# Designing a helical minibinder for a 2Fe-2S ferredoxin-type protein

The target was a eukaryotic 2Fe-2S ferredoxin-type domain-containing protein, of which the sequence used may represent a single domain. Its binding site spanned several strands and the loops around them.

Target sequence: MHGHLKKPKKGEELHVTFITKEGDQHTYEVAEGDSLLDIAQANNLDMEGACGGSCACSTCHVIVDPEFYDEIPEPSDDENDMLDLAFGLTETSRLGCQVYMDKKLDGLRVALPAMTRNLQVGDFNKN

Starting sequence of the 74-residue binder: GLSPKERRAARGRIIWEMVLADQKYNGNLKDLYEFVREHGGALSEREIRQHERMIYEEYMRRYRELERMLAAVN

Backbone model:
Amino acid sequence: MHGHLKKPKKGEELHVTFITKEGDQHTYEVAEGDSLLDIAQANNLDMEGACGGSCACSTCHVIVDPEFYDEIPEPSDDENDMLDLAFGLTETSRLGCQVYMDKKLDGLRVALPAMTRNLQVGDFNKN
Amino acid sequence: GLSPKERRAARGRIIWEMVLADQKYNGNLKDLYEFVREHGGALSEREIRQHERMIYEEYMRRYRELERMLAAVN
């Protein structure tokens, strides 16, 4: 066993796309049962996962394409508690460590939080 | 009018577009600063701030459009 990702069996490959905070899209071929956190870390995406996937932090926060959101099993109470601490929470937010690739999620897209600060118009009107 | 399911889907789509707009804003700033770094001195400090303002105004124009669409769905 190498690393923490499973190898997909021929003909059973699933695809997931991560959209970075700068809008770059990265699509990976993955196996059923891989978590989004593990996929992101294995591919060196900027996802912290400070608690190592133990659902004890919100640093693996992802925003799920609404087309797929209802296909993901509902979050546990522990996940909901941690999501409440996430900056930039949306109606389709999940913790990446709690979302596992499944056949119904083939083609899933998730966006990494942009951490956009609301710049005031005054920040640019000094000129 | 929209059914409850259709309303939820429309809201979700708009919110997703807001997330993508935030990301595009970040990407446009990243592209500007990479250009500045790679072509040192090609833009004055004033020109850089002018480009930043243009990028922010484009972002805010799109974001306000999405806010209006979201209000119309609610």

All structures and binding outcomes described here came from computation, and none was measured experimentally.

Initially, binder helix 1 lay across the strands and loops, while helix 2 met the target's C-terminal tail. A script chose the changes, each made on the best design so far and compared with it.

## Helix 2 and the C-terminal tail

After p.Arg49Phe, the predicted affinity was about the same. Binder Arg49 had only grazed target Asn127, whereas the phenylalanine packed against target Phe124. Aromatic rings often pair favourably, but this contact brought no evident benefit, and the change was not kept.

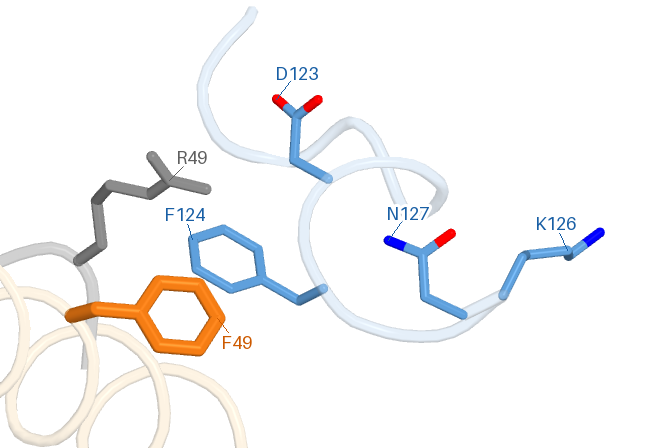
The p.Arg49Phe change near target Phe124 and Asn127, with the old side chain in gray, the new one in orange and target residues in blue. Throughout, dashed lines are the polar contacts of just the one model drawn; some don't hold up in repeat predictions, and the text doesn't count them.

Checked in silico, p.Tyr56Trp looked neutral. Binder Tyr56 had hydrogen-bonded to the backbone of target Leu119 and packed against Leu119, Val121 and Phe124. Tryptophan, lacking the hydroxyl, retained only the packing on Val121 and Phe124. Other contacts also lapsed, including the salt bridge from binder Lys30 to target Asp24, suggesting that these interactions contributed little.

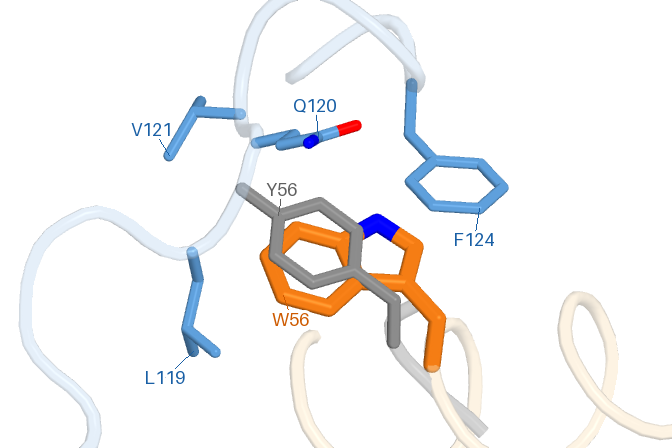
The p.Tyr56Trp change beside target Leu119, Val121 and Phe124.

As a variant of the starting design, p.Arg53Val was predicted to bind about equally well. Binder Arg53 had packed against target Phe124 and hydrogen-bonded to its backbone, while the short valine made no lasting contact. Since neither adding nor removing tail contacts had mattered much, the tail seemed peripheral. The starting sequence remained the best design so far.

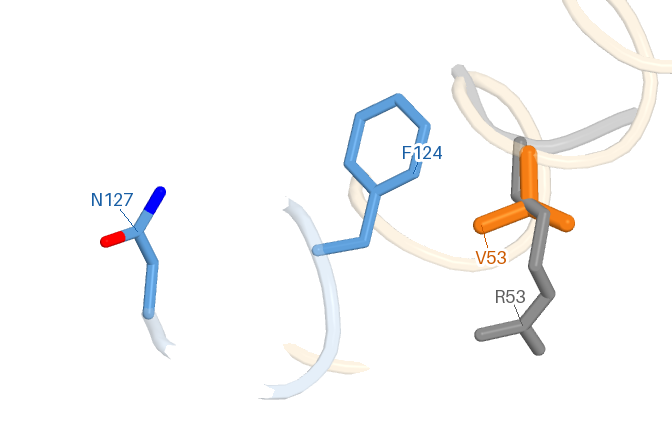
The p.Arg53Val change with target Phe124 and Asn127.

## Helix 1 along the strands and loops

The model suggested that p.Gly12Arg+p.Asn26Met raised affinity. Binder Gly12 had scarcely reached target Pro66; arginine packed against Pro66, Tyr69 and Thr92 and formed salt bridges with Asp70 and Glu91. At binder position 26, methionine exchanged asparagine's hydrogen bond to the target Lys21 backbone and packing on Glu22 for a nonpolar contact with Ala114. Binder Arg13 also gained a salt bridge with target Asp65, while helix 2 lost contacts with Phe124.

Fuller packing along helix 1 plausibly explained the gain, although neither change could be credited alone. Both were carried forward.

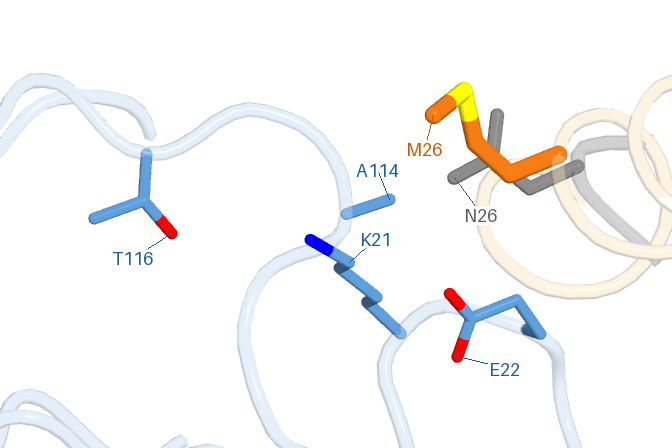
The p.Asn26Met change among target Lys21, Glu22, Ala114 and Thr116.

For p.Gln23Leu+p.Gly27Asn, the predicted outcome was a large loss of affinity. Binder Gln23 had hydrogen-bonded to the backbone of target Ile19, Thr20 and Leu112. Leucine still packed against Ile19 and Lys21, but its side chain could form no hydrogen bonds. Binder Asn27, replacing a glycine that only brushed target Glu22, added hydrogen bonds to the Glu22 backbone and Asp24, and packed against Gly23. These may have been poor compensation for the glutamine's bonds, though Asn27 could itself have been unfavourable. The pair was discarded.

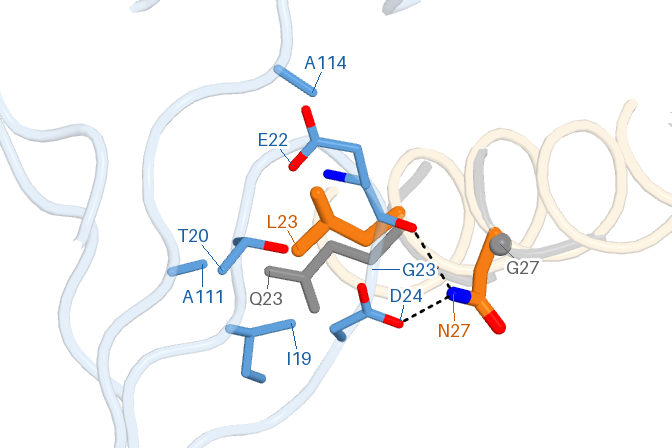
The p.Gln23Leu+p.Gly27Asn changes near target Ile19, Thr20, Glu22 and Asp24, with the old binder laid onto the new pose.

After p.Val19Ala+p.Asp22Leu, the computed affinity was lower. Binder Val19 had packed against target Ile63, which the smaller alanine hardly reached. Binder Leu22 packed against target Ala114 and Thr116, where aspartate had only skimmed Ala114, and binder Arg11 and Ile15 gained packing on target Glu91. Uncovering the hydrophobic Ile63 may have outweighed these additions, but the changes were not separated. Neither was retained.

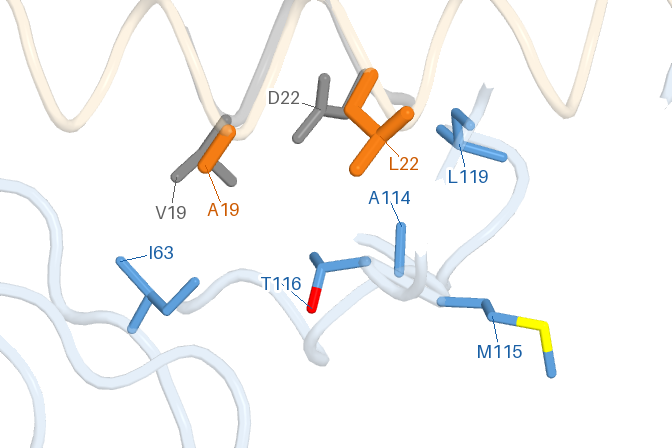
The p.Val19Ala+p.Asp22Leu changes near target Ile63, Ala114 and Thr116, with the old binder laid onto the new pose.

In silico, p.Arg12Gln appeared to make little difference to binding. Glutamine gave up the arginine's salt bridges and its contact with target Tyr69, but packed against Pro66, Glu91 and Thr92. Meanwhile, binder Arg8 took over the pairing with target Asp70, and binder Met26 reached target Thr116. A positive charge at position 12 therefore seemed dispensable, perhaps because a neighbour could supply one. Arg12 stayed in place.

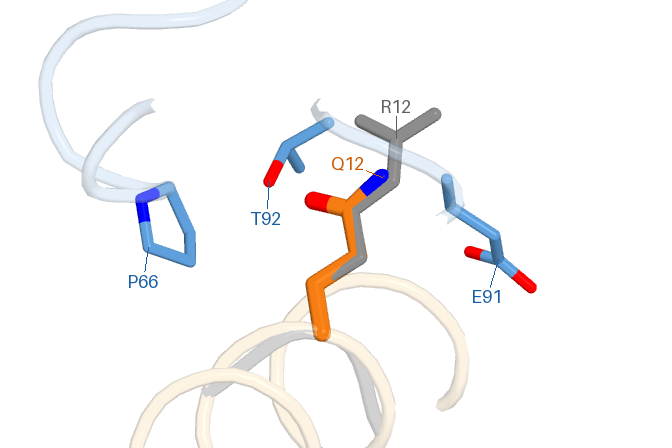
The p.Arg12Gln change beside target Pro66, Glu91 and Thr92, with the old binder laid onto the new pose.

As a variant of the best design so far, p.Trp16Tyr+p.Val19Ser was predicted to be a weaker binder. Binder Trp16 had covered target Ile19, Ile63 to Pro66, and Arg109 to Ala111. The smaller tyrosine ring lost Ile19, Arg109 and Val110, and binder Ser19 made only glancing contact with target Ile63 and Thr90. Either change could have left this largely nonpolar surface less well covered, and the pair was dropped.

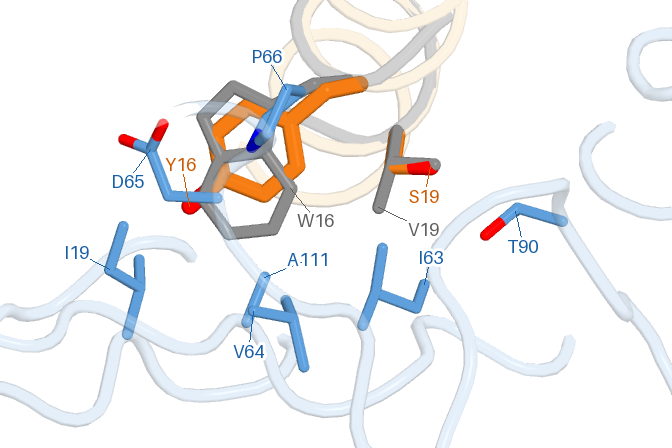
The p.Trp16Tyr+p.Val19Ser changes near target Ile63, Pro66, Thr90 and Ala111, with the old binder laid onto the new pose.

Modelling indicated that p.Asp22Met+p.Lys30Asn left affinity lower than before. Binder Met22 found no stable partner, although aspartate had barely contacted target Ala114 anyway. Binder Asn30 packed against target Glu22, as lysine had. The contacts did not explain the decline; losing a positive charge near the acidic Glu22 was one possibility. These changes were also set aside.

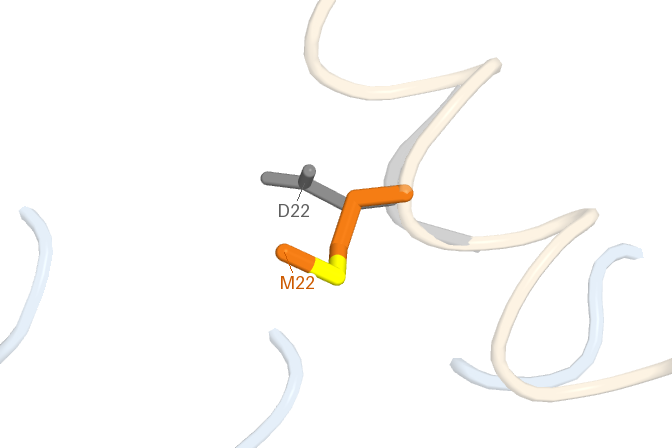
The p.Asp22Met change, with the old binder laid onto the new pose and no target residue close enough to be drawn.

## Positions 16 and 23 of helix 1

The prediction for p.Gln23Trp was a large loss of affinity. The variant could not be placed reliably on the target, so its contacts were unknown. The rigid indole was probably too bulky for the space by target Ile19, Thr20 and Leu112, and unable to reproduce glutamine's backbone hydrogen bonds. Gln23 was kept.

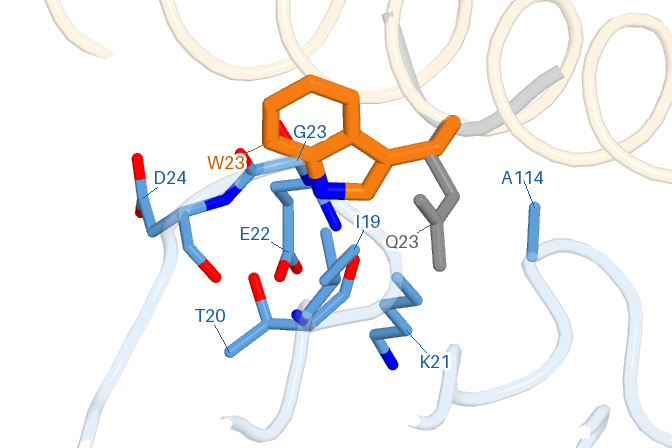
The p.Gln23Trp variant laid onto the earlier design's pose, near target Ile19, Thr20 and Lys21.

After p.Trp16Gln+p.Gln23Glu, the predicted affinity was far lower. Again, no dependable pose emerged. Glutamine at binder position 16 lacked the broad ring that had covered the target around Ile63 and Ala111, while glutamate at position 23 lacked the amide that could donate hydrogen bonds to the target backbone. Either loss might have sufficed, and neither change was adopted.

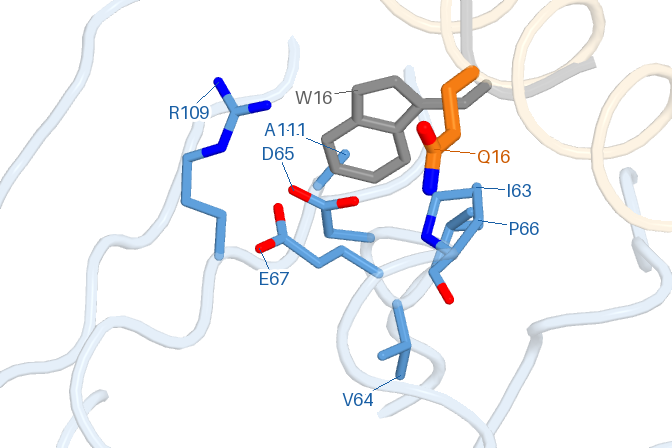
The p.Trp16Gln change near target Ile63, Pro66 and Ala111, with the variant laid onto the earlier design's pose.

Assessed computationally, p.Trp16Ala looked like a severe setback for binding. No trustworthy complex was obtained. Because it came alone, this change isolated the importance of binder Trp16: a methyl group presumably left most of the surface from target Ile19 to Pro66 uncovered. It was rejected.

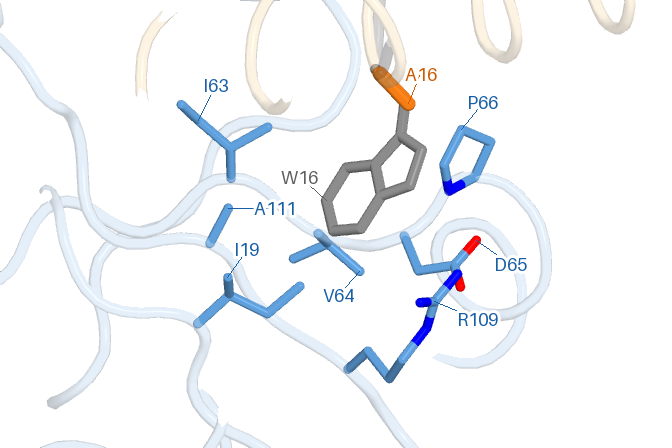
The p.Trp16Ala variant laid onto the earlier design's pose, near target Ile19, Ile63, Pro66 and Ala111.

Compared with the best design so far, p.Trp16Arg was expected to bind far more weakly. It too lacked a convincing pose. Arginine is long and might have paired with target Asp65, but it would have brought a flexible, charged group against nonpolar residues and near target Arg109. Size alone apparently could not replace the aromatic face, and Trp16 remained.

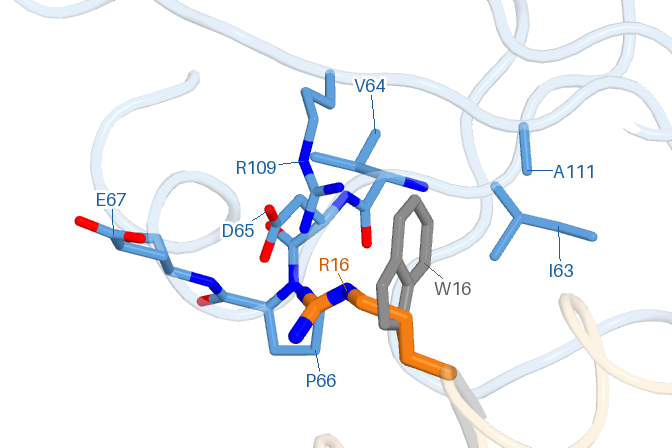
The p.Trp16Arg variant laid onto the earlier design's pose, near target Ile63, Asp65 and Arg109.

## From the Glu91 loop to the tail

According to the model, p.Arg12Leu left affinity higher than before. Leucine surrendered the arginine's salt bridges and Tyr69 contact, packing instead against target Pro66, Glu91 and Thr92, while binder Arg8 paired with target Asp70. Glutamine had made the same contacts without a gain, so the difference probably lay in side-chain character. Leucine could cover the proline ring and neighbouring carbon atoms without the cost of stripping water from a polar group, and it also favours helices. This became the best design so far.

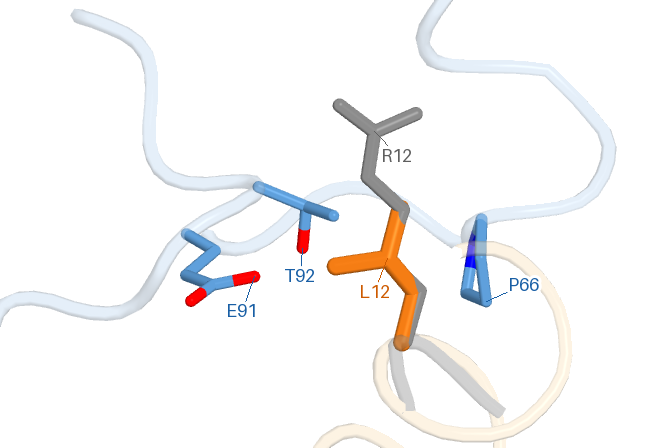
The p.Arg12Leu change beside target Pro66, Glu91 and Thr92, with the old binder laid onto the new pose.

For p.Gln23Glu+p.Tyr56His, the computed outcome was a large drop in affinity. The pose shifted, and binder Glu23 kept only the packing on target Lys21, losing the hydrogen bonds to Ile19, Thr20 and Leu112. Binder Leu20 now packed against target Ile19. Binder Tyr56 had by then no persistent contact, and histidine merely grazed target Asp123. Glutamate was thus the likelier cause, since a carboxylate cannot donate hydrogen bonds to backbone carbonyls. The pair was not kept.

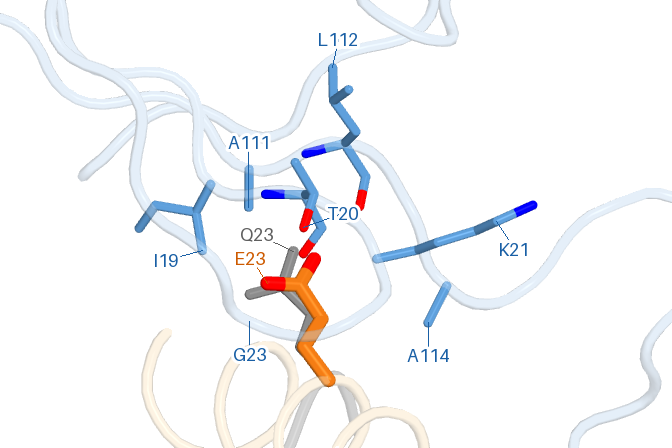
The p.Gln23Glu change among target Ile19, Thr20, Lys21 and Leu112.

After p.Ile15Glu, the modelled affinity was essentially unchanged. Binder Ile15 had packed against target Thr90, whereas glutamate placed a negative charge close to target Glu91. The contacts did not explain this tolerance, though water may have screened the repulsion. The change was not carried forward.

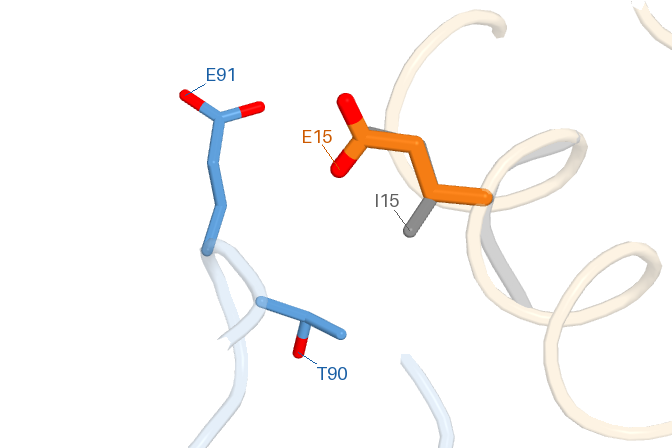
The p.Ile15Glu change beside target Thr90 and Glu91.

## The overall interface

The best design overall carried p.Gly12Leu+p.Asn26Met relative to the start. It was predicted to bind far better than the starting design, through a confidently modelled interface formed by helix 1.

Final sequence: GLSPKERRAARLRIIWEMVLADQKYMGNLKDLYEFVREHGGALSEREIRQHERMIYEEYMRRYRELERMLAAVN

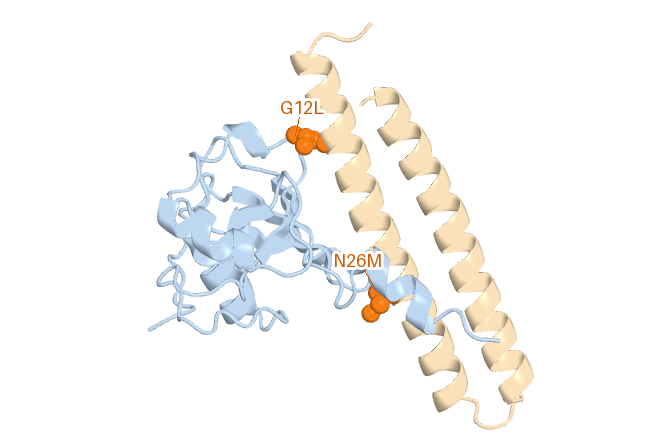
The final complex, with the target in pale blue, the binder in pale orange and side chains differing from the start as orange spheres.

The predictions favoured a binder anchored by Trp16, spread over the target surface around Ile63, Pro66 and Ala111, and by Gln23, hydrogen-bonded to the backbone of target Ile19, Thr20 and Leu112. They also favoured a hydrophobic leucine at position 12, against target Pro66 and Thr92. Binder Val19 on target Ile63 and binder Met26 on target Lys21 and Ala114 appeared suitable, although neither was varied alone. Binder Arg8, Arg11 and Arg13 complemented target Asp70, Glu91 and Asp65, respectively, but were never changed.

Binder position 15 and the tail-facing positions of helix 2 tolerated the single changes tried, without benefit. The predictions argued most strongly against small or charged replacements for Trp16 and a bulky ring at position 23 and, from paired changes, against removing the Gln23 amide or shrinking Val19.